Sequence changes in a minibinder against a DUF86 domain-containing protein

The target is a bacterial DUF86 domain-containing protein.

Target sequence: MPRKEDLIRLGHMLEAARAACEYVGSKTKEDFFKDPQCQDAVLRRIEIVGEAAGKLSVECQTELAYIPWKKIINMRNRLIHAYYDINLETVWSTVKDDLPPLIGFLEEVFEKAKY

Starting binder sequence: DEDMEELIREVEEELEAAAEEGEEEGGFRGEMKAHALSFMARAARELRTLEDPEERRFLLRQLRDALRFYRNALRR

Modelled complex:
Amino acid sequence: MPRKEDLIRLGHMLEAARAACEYVGSKTKEDFFKDPQCQDAVLRRIEIVGEAAGKLSVECQTELAYIPWKKIINMRNRLIHAYYDINLETVWSTVKDDLPPLIGFLEEVFEKAKY
Amino acid sequence: DEDMEELIREVEEELEAAAEEGEEEGGFRGEMKAHALSFMARAARELRTLEDPEERRFLLRQLRDALRFYRNALRR
């Protein structure tokens, strides 16, 4: 069972991941690509996810070793091209494909922590 | 012990199903899926030779949690 400090950091990840998905909402890919304010907001939330993951204890990461923590911690770095150009295709796929399973996992962790 | 063997059988079934599926998903989600499958394969192998009861209990819990995560979030 994760420690209290790790639960706080996992909660920050969950909140940020949910917010990123909410910002995209029902937008089409085309709409997202034409909305730089939404793009920046999503990228900031993904950065928070990685930052919070990086503050998890070694014990927590070891207990939950089936989660690729290093890849999550570095998620933002994969979204930026050279010269600070955003890789919009990768940001879109991150929100649509990667964050939902992570959200489900984080929600399950909090369900188990009640017991 | 019988609970351990049943869990290993379930994991092996998921590993076989994933191998038959062939082409992995691209992108970061595909990396998460491959990581989880790799962990489950290693854990199943280690459980068969692990003698320490405390270490076995810990790894069994991890494997059970990994399988649930894979089934609920990654398999589809």

Nothing here comes from experiment: the structures and binding effects are all computed predictions.

Trial 1. If Ala66Ser is introduced into the binder, the predicted verdict is essentially no change in binding. This helix 3 position rests against target Tyr66, and serine keeps that contact. The added hydroxyl seems small enough to fit but gains no new interaction, so the starting design remains the parent.

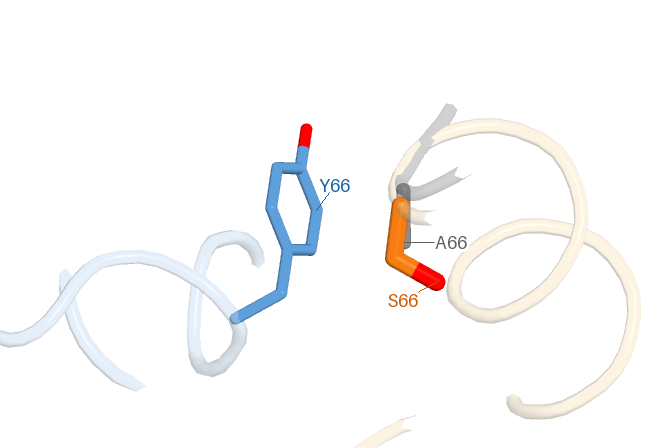
Ala66Ser beside target Tyr66, with the old side chain in gray, the new one in orange and the target in blue. Throughout, dashed lines are the polar contacts of just the one model drawn; the text goes by what most predictions agree on, which may be fewer bonds.

Trial 2. Taken alone, the Asp65Ile variant is expected to bind far less tightly than the parent. Binder Asp65, on helix 3, lies against target Tyr66 and forms a salt bridge with target Lys112. With isoleucine there, the binder cannot be placed reliably on the target. Losing the charge pair probably contributes, and a side chain that branches close to the backbone may also fit poorly.

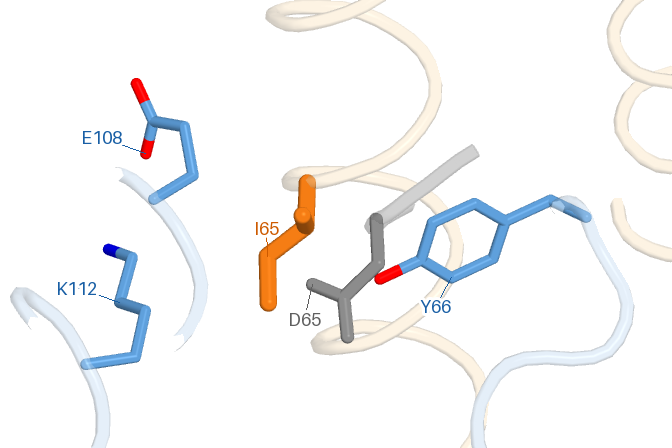
Asp65Ile with target Tyr66, Glu108 and Lys112.

Trial 3. The Phe39Tyr change compromises predicted affinity. Either ring at this helix 2 position sits against target Ala65 and Tyr66, so the local contacts do not explain the drop. Elsewhere, binder Arg68 loses its packing against target Glu108, and binder Leu74 loses touch with target Pro101. Accommodating the hydroxyl may shift how the binder sits.

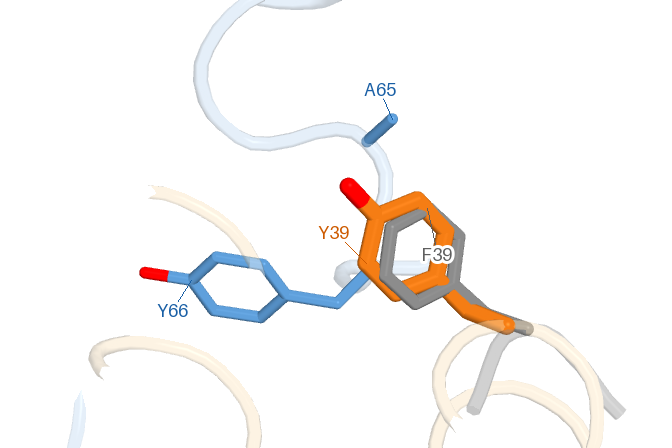
Phe39Tyr next to target Ala65 and Tyr66.

Trial 4. When His35Val is applied, modelled binding weakens. Binder His35 reaches from helix 2 to a target loop, where it hydrogen bonds to the backbone of Ala65 and contacts Tyr66, Ile67 and Pro68. Valine keeps only the contacts with target Tyr66 and Pro68. Its side chain is shorter and cannot hydrogen bond, which plausibly accounts for the loss.

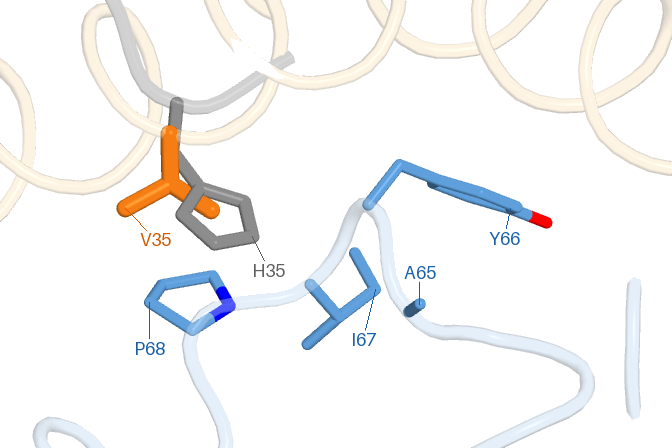
His35Val with target Ala65, Tyr66, Ile67 and Pro68.

Trial 5. For binding to the target, Phe39Arg is predicted to be highly detrimental. The parent's phenyl ring covers target Ala65 and Tyr66, whereas the arginine variant has no dependable bound arrangement. Together with the tyrosine result, this suggests that the spot prefers a fully nonpolar ring, and tolerates a flexible, charged chain even less than a hydroxyl.

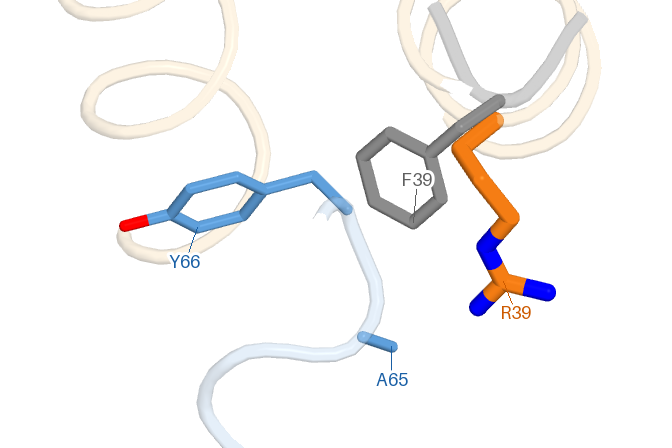
Phe39Arg alongside target Ala65 and Tyr66.

Trial 6. Asp65Leu is expected to make the binder less potent at binding than the parent. Leucine still touches target Tyr66 and Lys112, but it cannot form the salt bridge that aspartate makes with the lysine. Nonpolar contact apparently does not make up for the charge pair. The penalty is milder than with isoleucine, perhaps because leucine branches farther from the backbone.

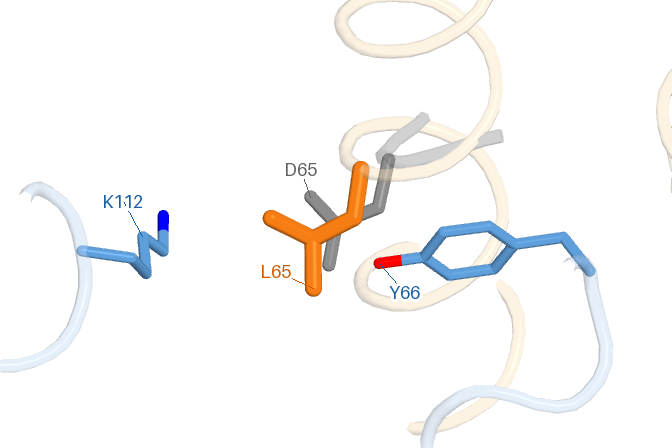
Asp65Leu with target Tyr66 and Lys112.

Trial 7. If Glu31Leu is introduced, the computed verdict is impaired binding. On helix 2, binder Glu31 leans on target Lys71 and forms salt bridges with that lysine and target Arg78. Leucine only grazes them, and a neutral side chain is probably a poor partner for this basic patch. Binder Arg68 also loses its packing and salt bridge with target Glu108. A new backbone hydrogen bond between binder Phe28 and target Asp98 does not appear to compensate.

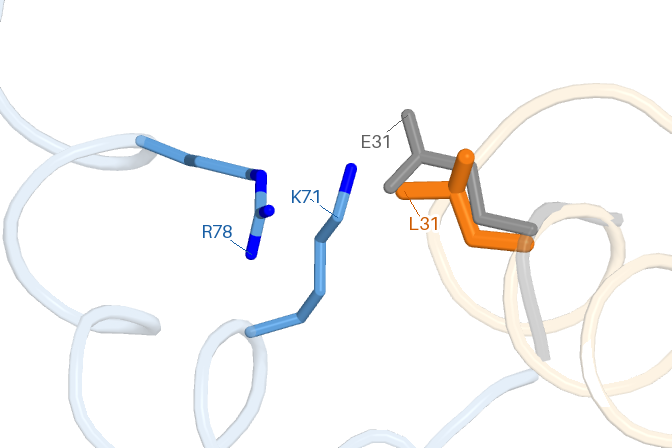
Glu31Leu near target Lys71 and Arg78.

Trial 8. On its own, the Ala36Tyr variant is predicted to bind much less tightly than the parent. Binder Ala36, on helix 2, only brushes target Tyr66, and the tyrosine variant yields no trustworthy complex. There may be no room for a large ring here. Light contact from a small residue does not necessarily mean that there is a cavity to fill.

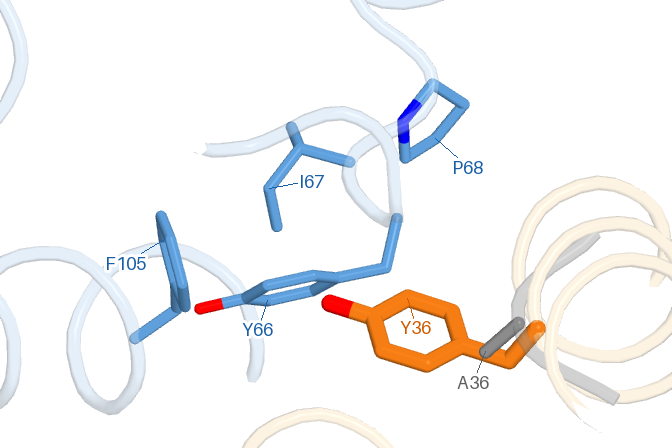
Ala36Tyr with target Tyr66, Ile67, Pro68 and Phe105.

Trial 9. The Met32Arg change severely compromises modelled affinity. Binder Met32, on helix 2, lies against the nonpolar ring of target Pro68. With arginine, the binder's placement becomes too uncertain to assign contacts. A likely reason is the cost of pulling a charged group out of water and into a hydrophobic part of the interface.

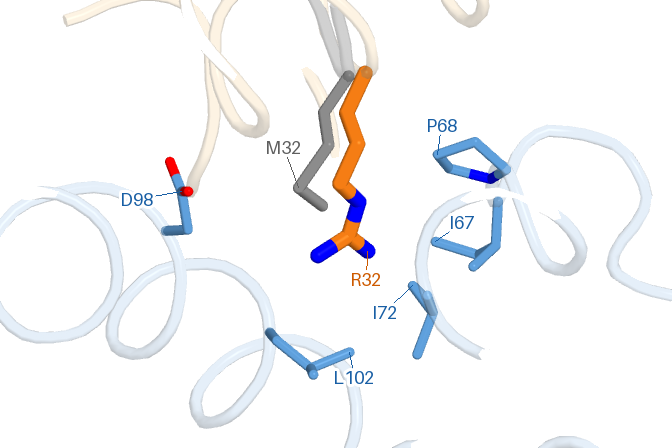
The Met32Arg variant overlaid on the parent's pose, with target Ile67, Pro68, Ile72, Asp98 and Leu102.

Trial 10. When Ala73His is applied, binding is predicted to strengthen. Near the end of helix 3, alanine touches only target Pro101. Histidine keeps that contact, extends to target Gly104 and hydrogen bonds to target Glu108. Binder Asn72 also gains a hydrogen bond to that glutamate, while binder Arg68 stops packing against it. The benefit probably comes from longer reach and from hydrogen bond donors that suit a carboxylate. This variant becomes the parent.

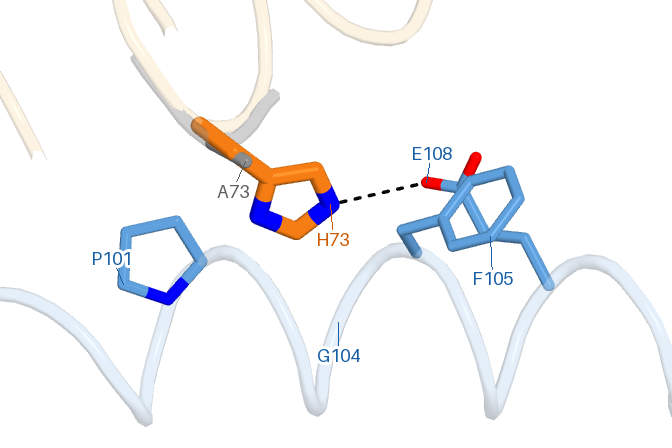
Ala73His with target Pro101, Gly104, Phe105 and Glu108.

Trial 11. For predicted binding, Phe69Arg is strongly detrimental relative to the new parent. Binder Phe69, on helix 3, nestles against target Tyr66, Ile67 and Phe105, a hydrophobic cluster where the loop meets a helix. No convincing binding mode emerges with arginine. The change presumably removes aromatic packing and leaves a charge in nonpolar surroundings.

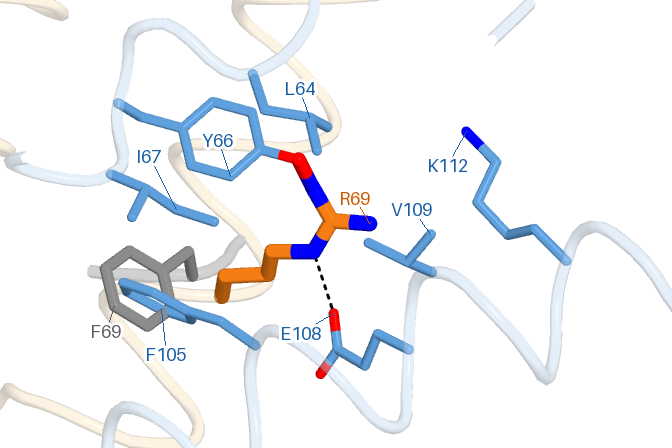
Phe69Arg among target residues including Tyr66, Ile67, Phe105 and Glu108.

Trial 12. His35Gln is expected to leave the binder with a weaker hold on the target than the parent has. Like histidine, glutamine hydrogen bonds to the backbone of target Ala65 and contacts target Tyr66, Ile67 and Pro68. Binder Met32 even gains contact with target Asp98, and binder Arg61 forms a salt bridge with target Glu63. The contacts do not explain this result, though the flat, rigid histidine ring may fit the loop better than a flexible amide side chain.

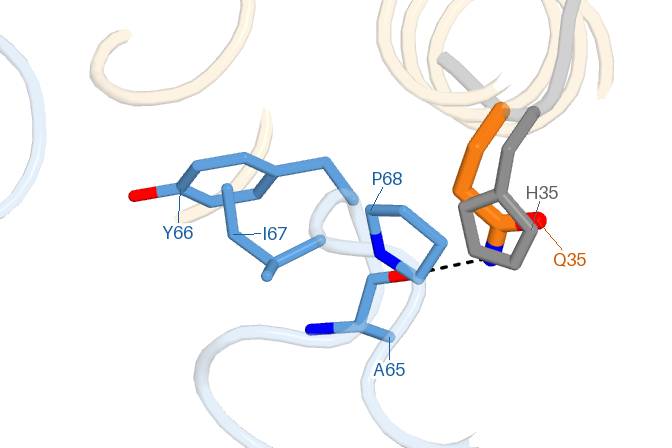
His35Gln beside target Ala65, Tyr66, Ile67 and Pro68.

Trial 13. If Met32Leu is introduced, the prediction is poorer binding. In the current parent, binder Met32 touches target Pro68 and Pro101, while leucine reaches only Pro68. Hydrophobicity alone therefore seems insufficient, and methionine's longer, unbranched chain may be what lets it span the gap between these prolines.

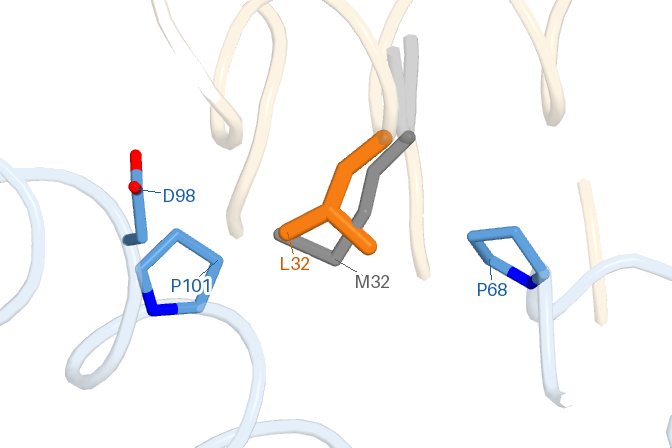
Met32Leu with target Pro68, Asp98 and Pro101.

Trial 14. Taken alone, the Ala66Ile variant is computed to bind far more weakly than the parent. Binder Ala66 sits against target Tyr66, and with isoleucine the complex has no well-defined arrangement. Since serine is tolerated here in the starting design, size is the likely problem. A bulky, branched side chain could hold helix 3 away from the target.

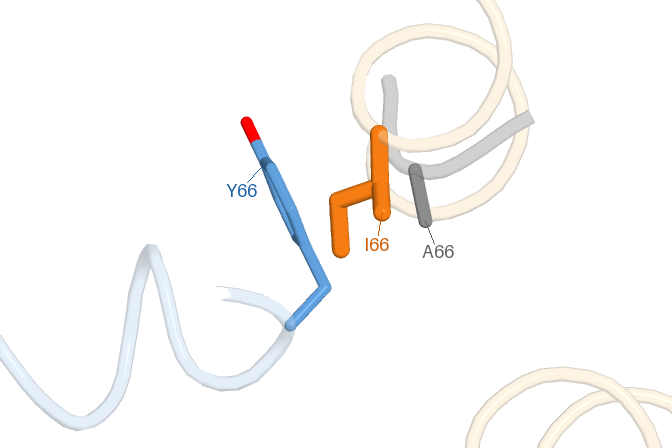
The Ala66Ile variant superimposed on the parent's pose, beside target Tyr66.

Trial 15. The Asp65Tyr change sharply reduces predicted affinity. The new ring maintains contact with target Tyr66, but the salt bridge to target Lys112 is gone. Isoleucine, leucine and tyrosine all remove the negative charge and all fare worse, which points to the charge pair as important. Their different shapes may determine how large the penalty is.

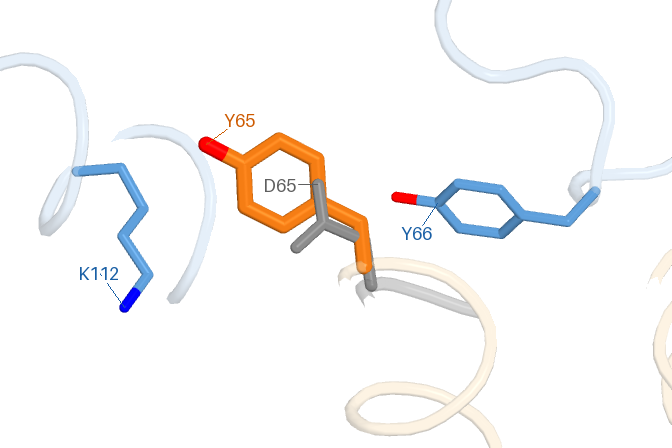
Asp65Tyr next to target Tyr66 and Lys112.

Trial 16. When His35Val is applied to the parent carrying Ala73His, modelled binding weakens greatly. Valine again touches target Tyr66 and Pro68 but gives up the contact with target Ile67 and the hydrogen bond to the backbone of target Ala65. The interactions gained on helix 3 apparently cannot replace this hold on the loop.

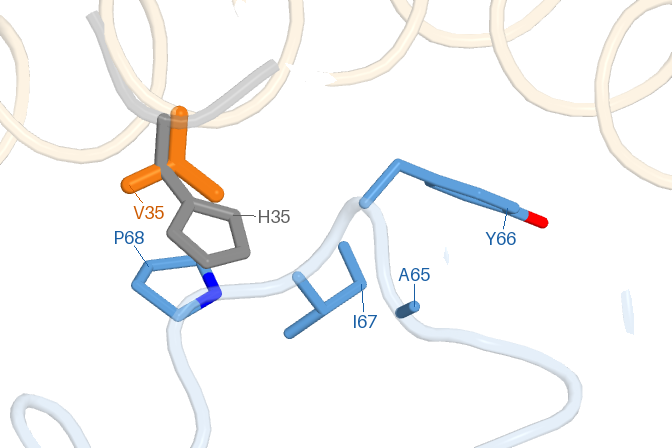
His35Val in the Ala73His background, with target Ala65, Tyr66, Ile67 and Pro68.

Trial 17. For binding to the target, Phe28Leu is predicted to be highly beneficial. On helix 2, phenylalanine contacts target Lys71, Ile72, Met75 and Asp98. Leucine keeps all of these and adds a backbone hydrogen bond to target Asp98. The smaller side chain may fit the patch more comfortably and let the binder's backbone settle into place. That bond also appears in the unfavorable Glu31Leu variant, so it does not guarantee a gain by itself. Phe28Leu is carried forward.

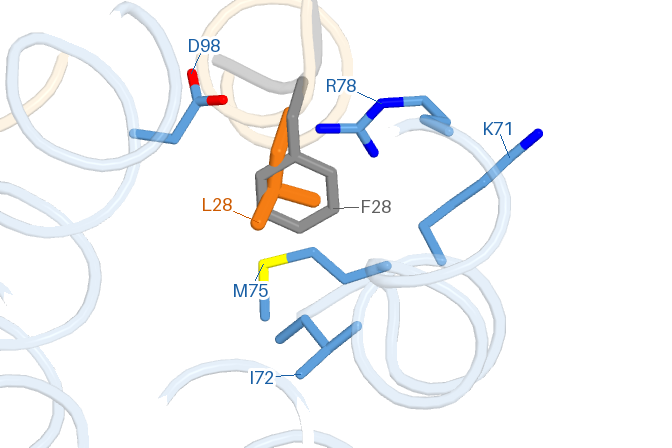
Phe28Leu with target Lys71, Ile72, Met75, Arg78 and Asp98.

The best design overall is Phe28Leu/Ala73His. It is predicted to bind far better than the starting design, and its interface is modelled with confidence.

Final binder sequence: DEDMEELIREVEEELEAAAEEGEEEGGLRGEMKAHALSFMARAARELRTLEDPEERRFLLRQLRDALRFYRNHLRR

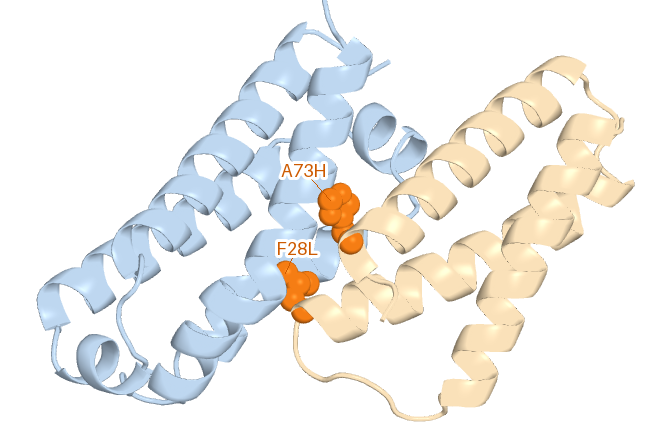
The final complex, with the target in pale blue, the binder in pale orange and the Phe28Leu/Ala73His side chains as orange spheres.

The predictions favor a binder whose helices 2 and 3 fit closely around the target loop from Ala65 to Pro68. They prefer nonpolar aromatic rings at binder positions 39 and 69, a long, unbranched hydrophobic residue such as methionine at 32, and histidine at 35, which offers a ring along with a hydrogen bond to the loop's backbone. At binder position 28, leucine suits the patch around target Ile72 and Met75 much better than phenylalanine does.

Around that core, the predictions favor polar partners for the target's charges: binder Glu31 facing target Lys71 and Arg78, binder Asp65 paired with target Lys112, and binder His73 hydrogen bonded to target Glu108. Binder positions 36 and 66 are best kept small, with serine tolerated at 66. The changes to avoid, as far as modelled binding goes, are bulk at those small positions, arginine at binder positions 32, 39 or 69, and hydrophobic replacements for the binder's acidic residues at 31 and 65.